# Fitting a nanobody to a helical face of RecO

The site on RecO, a DNA repair protein from Pseudomonadota, posed a problem of mixed chemistry. Its helices presented aromatic and aliphatic side chains among arginines and aspartates, and the neighbouring loops added more polar groups. A binder had to cover the oily surface without stranding the charges beside it.

The target sequence: MQHSLGYILRTRPYSDANVIVDLFSKQAGRITCMARPAKLRGKVQKGHLQPFRILQVELQGRGEMLRLSQTDERFRHRIPVANLLYGLYLNELILRLIPQNTSLDAMYRYYQDALQLLVESDEPMLVAMRFELALMDGLGHTLNLWNDDHNGSELIAGQRYLYSAGSGVLPYDANQPQPAGVLVSSDLLIAMREPAEMTMSDLQQQRQFLDKFWLQLVSKPFNSRKLLSF

The starting nanobody: QVQLQESGGGLVQAGGSLRLSCAASGYTDIISIYGWYRQAPGKEREFVAAITEFGNTFYADSVKGRFTISRDNAKNTVYLQMNSLKPEDTAVYYCAAYSYIYPDLLYWGQGTQVTVSS

Computed backbone of the complex, before any changes:
Amino acid sequence: MQHSLGYILRTRPYSDANVIVDLFSKQAGRITCMARPAKLRGKVQKGHLQPFRILQVELQGRGEMLRLSQTDERFRHRIPVANLLYGLYLNELILRLIPQNTSLDAMYRYYQDALQLLVESDEPMLVAMRFELALMDGLGHTLNLWNDDHNGSELIAGQRYLYSAGSGVLPYDANQPQPAGVLVSSDLLIAMREPAEMTMSDLQQQRQFLDKFWLQLVSKPFNSRKLLSF
Amino acid sequence: QVQLQESGGGLVQAGGSLRLSCAASGYTDIISIYGWYRQAPGKEREFVAAITEFGNTFYADSVKGRFTISRDNAKNTVYLQMNSLKPEDTAVYYCAAYSYIYPDLLYWGQGTQVTVSS
Repeated sequence: MQHSLGYILRTRPYSDANVIVDLFSKQAGRITCMARPAKLRGKVQKGHLQPFRILQVELQGRGEMLRLSQTDERFRHRIPVANLLYGLYLNELILRLIPQNTSLDAMYRYYQDALQLLVESDEPMLVAMRFELALMDGLGHTLNLWNDDHNGSELIAGQRYLYSAGSGVLPYDANQPQPAGVLVSSDLLIAMREPAEMTMSDLQQQRQFLDKFWLQLVSKPFNSRKLLSF
Repeated sequence: QVQLQESGGGLVQAGGSLRLSCAASGYTDIISIYGWYRQAPGKEREFVAAITEFGNTFYADSVKGRFTISRDNAKNTVYLQMNSLKPEDTAVYYCAAYSYIYPDLLYWGQGTQVTVSS
């Protein structure tokens, strides 16, 4: 993996001259590497180590920690200040949910498209929620909008179902033992069949479902999510 | 723009099989989900099957076990293998394409007729 396109998701200090870089690479997926950035000249410029830029990168080395040996900026998403926190939220989703050295080519494309939509969107939380649905699917947690996943029966309007990771959309009976999961209304699932026609109430329910779902998968809430309102 | 073209419809006897194809062209990178829907005369269009970009599949209860949706990413083509066909499967079958990121983008094909004789 000598050359790739990628985004910086995060940098962290390591020493006086080195930083740890979390990269979302088109070719290699999410990877962590080491960089020695230069201020003005050099193969890795400090100014390139910013989020929301498509970089051509060169990685070198063997073993556990690759070295970022060259960067070249190819494109920059000019996300307005009002939408920057939503971009950081997308970065945290990738950092927390996509395993290292896992290539999900479709998620790279969804991330790139979501960032570009944040450049002009007046509804950046909706952009984020759409990315989250794609991420759920890419992680194997797809919502069945038509049938329960236990019996294969059509969803009954006005009913509650349990979405259980690994098992899907299950019938819900409050009087019976239930696996771990998130309650979801069949009315929400049915509304999601036509996303462009979802009401604000539907979208608020979807936001609540996504928040509860992610919390069950991770040990701590997302730091960036706390800074966003919806 | 995305264009969808169905093929493979026709007349078949009950108990027989057909394979529908849906060829996608244009800017297909935005497609997240392909679906098959059907509409019999005088009835509303109903869901048949769907497949996501990640390979997860969904089926209407009425076709589960008899129909199989699949995709060939190299050809940008989605298939519906229909086995054990019944007269009630008679309908115009439509291919549809959705995007997670661009929810206003819903594309439909022109439809292909499937007729199952008793």

Residues are numbered sequentially along each chain, not by an antibody scheme. All structures and binding effects described here were computed, and none was measured. Each variant was built on the baseline, the best design up to that point, and compared with it.

## 1. Pro103 to Thr

The complex formed with the binder bearing Pro103 to Thr was predicted to be looser than the baseline's. In CDR3, the proline had rested against the target's Arg130 and Pro195. The variant could not be placed reliably, so there were no new contacts to explain the loss. The starting design remained the baseline.

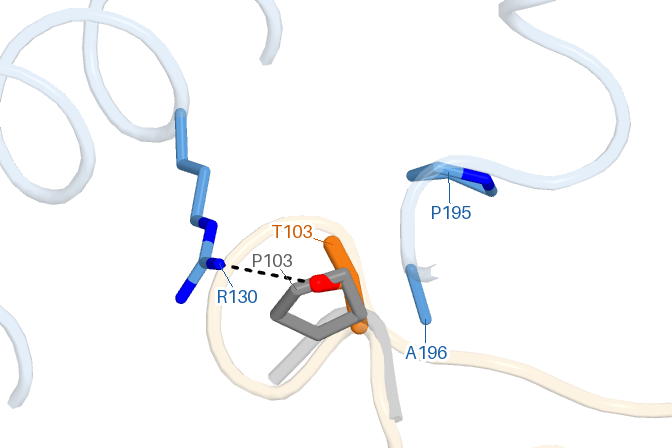
Pro103 to Thr near the target's Arg130, Pro195 and Ala196, with the old side chain in gray, the new one in orange and target residues in blue. Each close-up shows one of several predicted models, with close polar atoms joined by dashes; the description keeps to bonds found in a majority of the models.

## 2. Glu53 to Leu

Compared with the baseline, the binder carrying Glu53 to Leu showed essentially no change in predicted affinity. This CDR2 glutamate had touched the target's Ala106, formed a salt bridge with Arg109 and hydrogen-bonded to Tyr110. Leucine kept only the Ala106 contact. However, the binder's Asp29 traded its backbone hydrogen bond to the target's Arg109 for a salt bridge, which may have compensated. The swap was not kept.

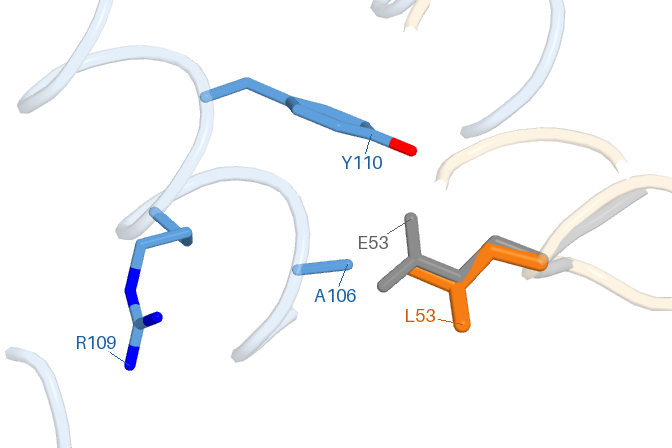
Glu53 to Leu beside the target's Ala106, Arg109 and Tyr110.

## 3. Asn56 to Gln

The short version for Asn56 to Gln was much worse predicted binding. The CDR2 asparagine had hydrogen-bonded to the target's Asp137 and Thr142 while lying against the latter. Glutamine carries the same amide one carbon farther out, which perhaps misaligned those bonds, but no dependable structure emerged to check this. The baseline stood.

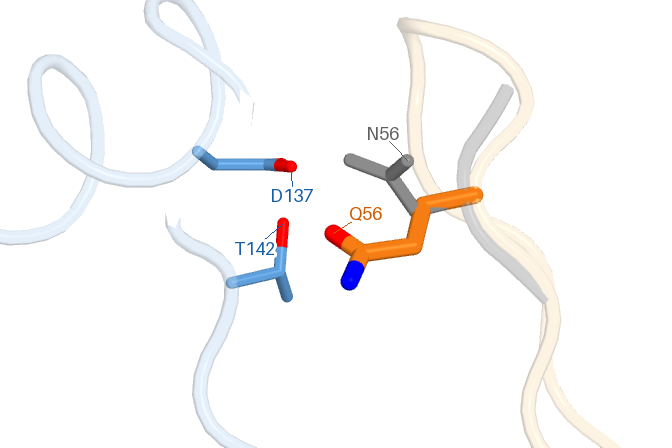
Asn56 to Gln, laid onto the earlier design's pose, with the target's Asp137 and Thr142.

## 4. Ile101 to Leu

With Ile101 changed to Leu, predicted target binding was greatly enhanced. The CDR3 isoleucine had contacted the target's Tyr110, Arg130 and Phe131. Leucine retained these and also reached Asp113, Ala114 and Leu117, while the binder's Tyr102 lost touch with Asp113. The two side chains are isomers, but leucine branches farther from the backbone, and that shape probably filled this largely hydrophobic patch better. This variant became the baseline.

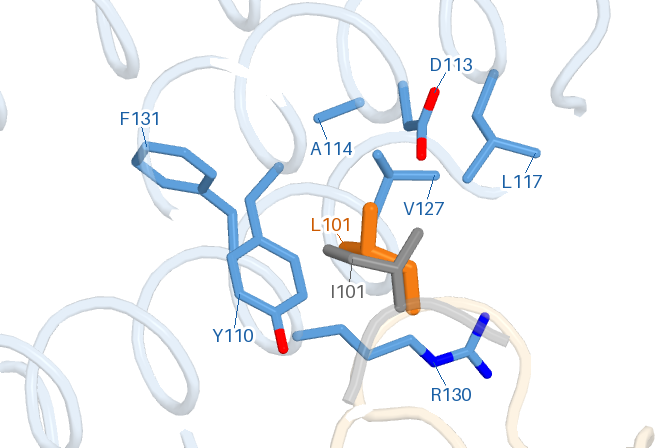
Ile101 to Leu among the target's Tyr110, Asp113, Ala114, Leu117, Val127, Arg130 and Phe131.

## 5. Thr52 to Asn, Glu53 to Leu and Pro103 to His

The complex bearing Thr52 to Asn, Glu53 to Leu and Pro103 to His was predicted to be far looser than the baseline's. The swaps disturbed the CDR2 threonine's hydrogen bond to the target's Asp137, the glutamate's salt bridge to Arg109, and the proline's seat against Arg130 and Pro195. Leu53 alone had been neutral on the starting design, casting some suspicion on the other two, but the variant's placement was too uncertain to say more. None was carried forward.

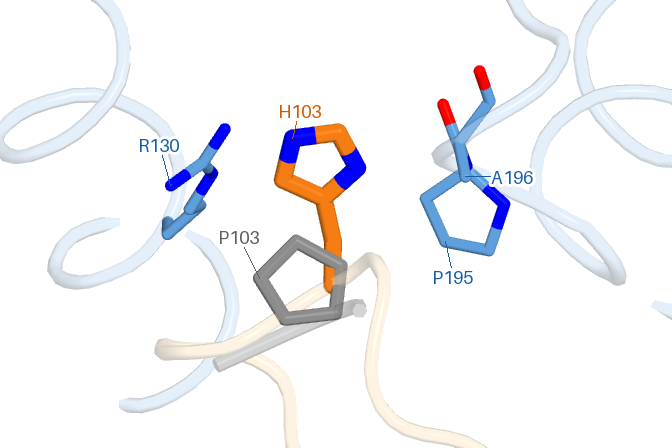
Pro103 to His with the target's Arg130, Pro195 and Ala196.

## 6. Phe58 to Leu, Tyr59 to Asn and Tyr100 to Phe

Relative to the baseline, the binder carrying Phe58 to Leu, Tyr59 to Asn and Tyr100 to Phe showed a large loss of predicted affinity. In CDR2, Phe58 had covered the target's Thr142, Asn144 and Trp146, while Tyr59 only grazed Trp146 and Asn147. In CDR3, Tyr100 had lain against the target's Tyr110, Leu133, Ala134 and Asp137, hydrogen-bonding to the aspartate. Losing either the Phe58 ring or the Tyr100 hydroxyl could have mattered, but no trustworthy arrangement was found. The baseline was unchanged.

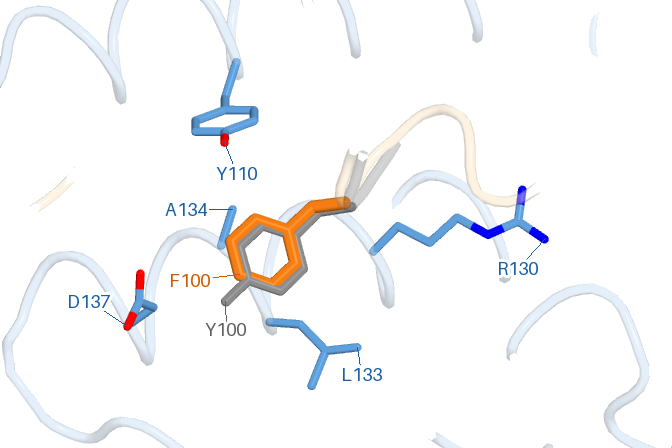
Tyr100 to Phe with the target's Tyr110, Arg130, Leu133, Ala134 and Asp137.

## 7. Asp29 to Asn, Glu53 to Ala and Leu105 to Val

For Asp29 to Asn, Glu53 to Ala and Leu105 to Val, the prediction was much worse binding. In CDR1, Asn29 leaned on the target's Arg109 without the earlier backbone hydrogen bond. Ala53 lost the salt bridge and merely brushed the target's Tyr110 and Asp137. Position 105 in CDR3 made no steady contact either way.

Removing both acids near the target's Arg109 plausibly left that charge unpartnered. The binder's Tyr100 also slipped off Tyr110, and its Leu101 off Ala114 and Leu117. The variant was set aside.

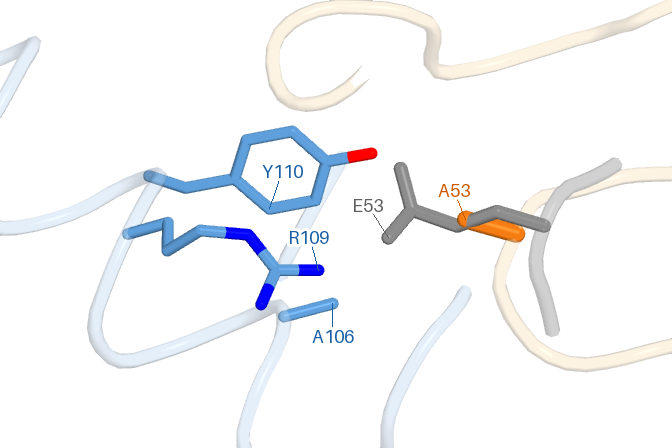
Glu53 to Ala beside the target's Ala106, Arg109 and Tyr110.

## 8. Pro103 to Thr with Leu101 in place

With Pro103 changed to Thr on the Leu101 baseline, predicted binding was greatly diminished. Threonine kept the proline's contacts with the target's Arg130 and Pro195 and added a hydrogen bond to Arg130, while the binder's Leu101 lost Ala114. These small changes did not account for so large a drop, a reminder that an extra hydrogen bond need not improve a design. The swap was not adopted.

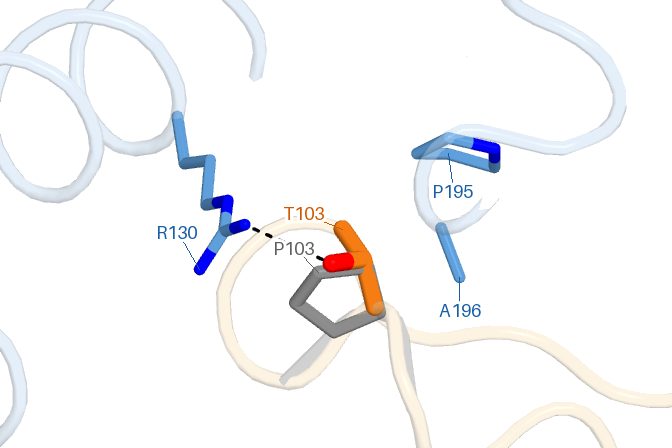
Pro103 to Thr with the target's Arg130, Pro195 and Ala196.

## 9. Asp29 to Gly, Glu53 to Leu and Tyr100 to Phe

The complex bearing Asp29 to Gly, Glu53 to Leu and Tyr100 to Phe was predicted to be much looser than the baseline's. Gly29 scarcely met the target's Arg109, and Leu53 touched Ala106 and Tyr110 without polar bonds, so both acids were again missing. Phe100 kept the target's Tyr110 and Ala134 but lost Leu133 and the Asp137 hydrogen bond, and the binder's Leu101 left Phe131.

The binder's Ile30 gained contact with the target's Arg109 and Tyr110, and its Asp61 bonded to the Glu154 backbone, apparently without making up the difference. The baseline stayed.

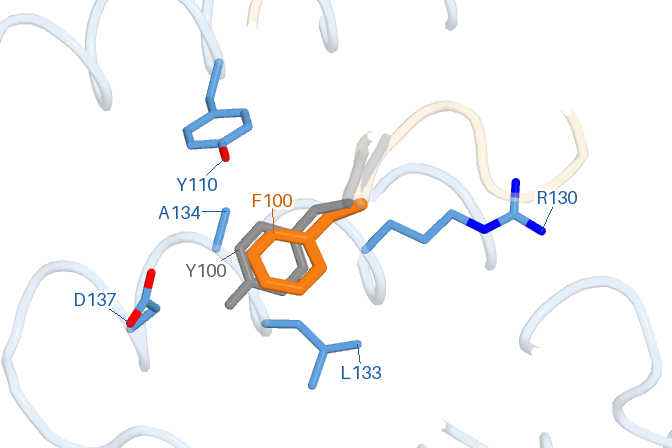
Tyr100 to Phe among the target's Tyr110, Arg130, Leu133, Ala134 and Asp137.

## 10. Phe54 to Met

Against the baseline, the binder carrying Phe54 to Met showed a steep loss of predicted affinity. The CDR2 ring had nestled among the target's Ala106, Met107, Tyr110, Asp137 and Gly138. Methionine is also hydrophobic, but its flexible chain probably could not replace a broad, rigid ring. The variant's position on the target was unresolved, and Phe54 was retained.

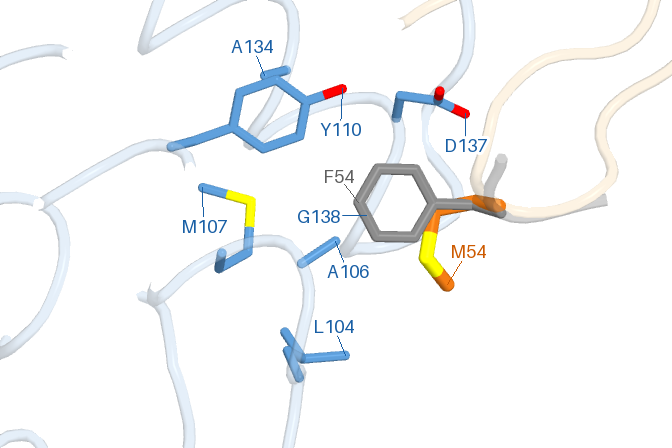
Phe54 to Met, laid onto the earlier design's pose, with the target's Leu104, Ala106, Met107, Tyr110, Ala134, Asp137 and Gly138.

## 11. Glu53 to Leu, Gly55 to Leu and Asn56 to Arg

In short, Glu53 to Leu, Gly55 to Leu and Asn56 to Arg gave worse predicted binding. Leu53 kept only the target's Ala106, and position 55 stayed clear of the interface. Arg56 gave up the asparagine's hydrogen bonds but still lay against the target's Thr142 and reached Asp149 for a salt bridge.

The binder's Asp61 and Lys64 gained contacts with the target's Glu154 and Gly152, respectively, while its Asp29 lost the bond to Arg109 and its Leu101 lost Leu117. No single swap could be blamed, and none was kept.

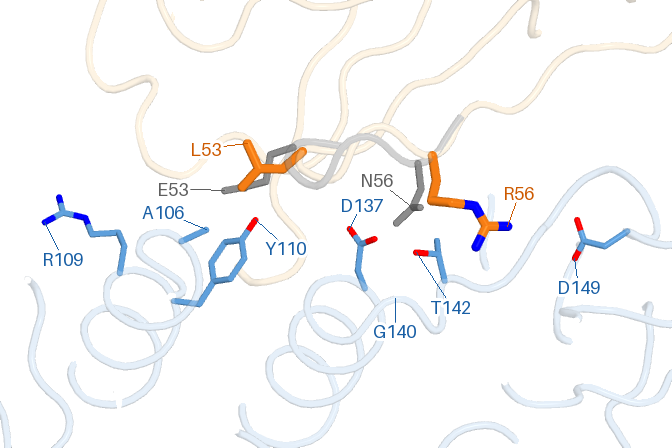
Asn56 to Arg and Glu53 to Leu with the target's Ala106, Arg109, Tyr110, Asp137, Gly140, Thr142 and Asp149.

## 12. Phe54 to Met, Tyr100 to Glu and Asp104 to Leu

With Phe54 to Met, Tyr100 to Glu and Asp104 to Leu, predicted binding was sharply diminished, and no credible complex emerged. Met54 had already been costly alone. Glu100 replaced a ring with a negative charge that would be expected to repel the target's Asp137. Asp104, in CDR3, had only skimmed the target's Ala196. The baseline held.

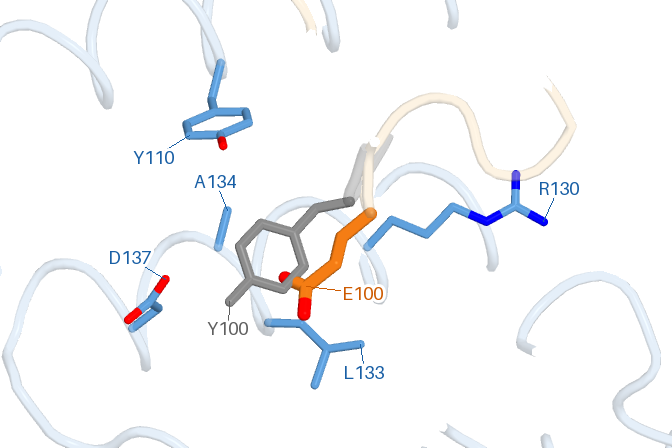
Tyr100 to Glu, laid onto the earlier design's pose, with the target's Tyr110, Arg130, Leu133, Ala134 and Asp137.

## 13. Asn56 to Arg, Pro103 to Thr and Leu106 to Arg

The complex bearing Asn56 to Arg, Pro103 to Thr and Leu106 to Arg was predicted to be far tighter than the baseline's. Arg56 again paired with the target's Asp149, now also bonding to the Thr142 backbone. Thr103 hydrogen-bonded to the target's Arg130 and stayed against Pro195. In CDR3, Leu106 had made no lasting contact, but Arg106 formed a salt bridge with the target's Glu194 and a hydrogen bond to the Arg193 backbone. The binder's Tyr102 also regained Asp113.

The long, positive arginines plausibly suited the acidic loops flanking the site. Yet neither was tested alone, and Thr103 alone had hurt twice, so the credit belonged to the combination. It became the baseline.

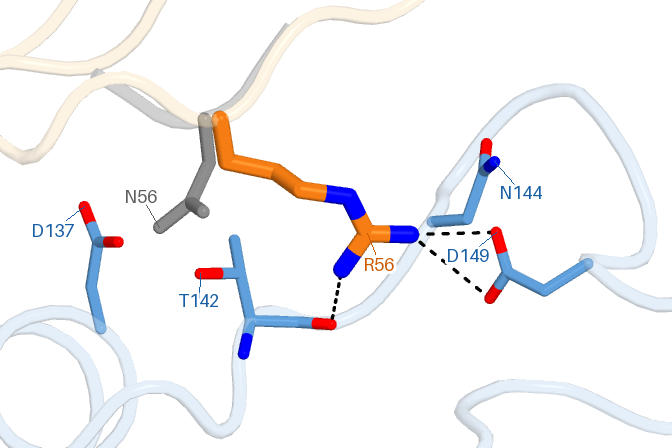
Asn56 to Arg with the target's Asp137, Thr142, Asn144 and Asp149.

## 14. Tyr100 to Val

Compared with this baseline, the binder carrying Tyr100 to Val showed a large loss of predicted affinity. Valine touched only the target's Arg130, giving up Tyr110, Leu133, Ala134 and the Asp137 hydrogen bond. A new bond from the binder's Leu101 backbone to Arg130 did not rescue it. This isolated swap suggested that the tyrosine's reach, its hydroxyl or both were needed, and Tyr100 stayed.

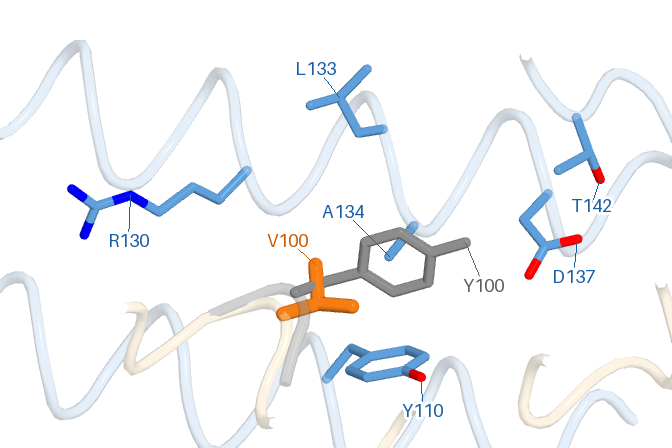
Tyr100 to Val with the target's Tyr110, Arg130, Leu133, Ala134, Asp137 and Thr142.

## 15. Ser32 to Ala

The short version for Ser32 to Ala was far worse predicted binding. The CDR1 serine had hydrogen-bonded to the target's Tyr110, which alanine hardly touched, and the binder's Tyr102 lost Asp113. Since the swap removed only a hydroxyl, that bond probably helped seat the binder. The serine was kept.

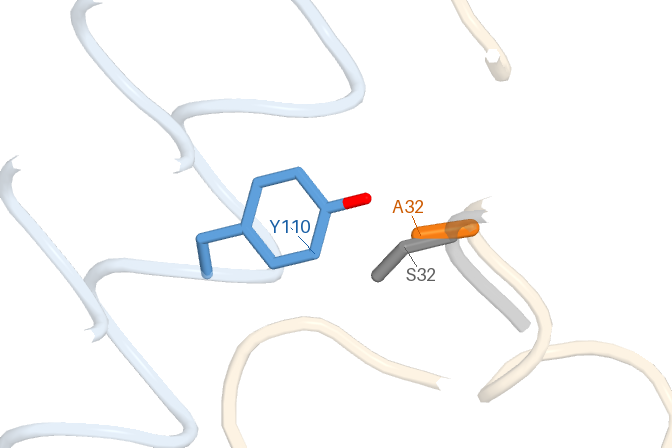
Ser32 to Ala beside the target's Tyr110.

## What this site wanted from a binder

The best design was variant 13, which combined Ile101 to Leu, Asn56 to Arg, Pro103 to Thr and Leu106 to Arg. It had a confidently modelled interface and was predicted to bind far better than the start.

Its sequence: QVQLQESGGGLVQAGGSLRLSCAASGYTDIISIYGWYRQAPGKEREFVAAITEFGRTFYADSVKGRFTISRDNAKNTVYLQMNSLKPEDTAVYYCAAYSYLYTDLRYWGQGTQVTVSS

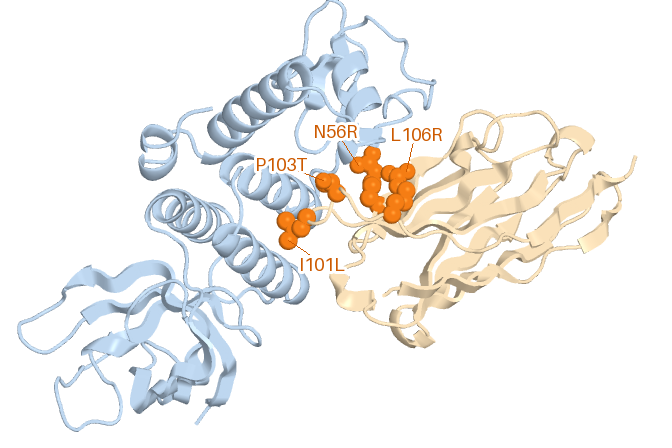
The final complex, with the target in pale blue, the binder in pale orange and side chains that differ from the start as orange spheres.

The predictions favored a closely fitted core around the target's Tyr110: the binder's Phe54 as an aromatic ring, Leu101 as an aliphatic chain reaching Ala114, Leu117 and Phe131, and Ser32 as a small hydrogen-bonding partner. The binder's Tyr100 and Thr52 supplied hydroxyls to the target's Asp137. Its Phe47 and Phe58 covered Trp146 and its Tyr102 covered Leu117, though none of these three was varied alone.

At the edges, the predictions favored complementary charge: an acid near the target's Arg109, and binder arginines at 56 and 106 facing Asp149 and Glu194, supported only as a set with Thr103. They argued against replacing the rings at binder positions 54 and 100, removing the hydroxyl at 32, neutralizing both 29 and 53, or introducing Gln56 or Thr103 alone.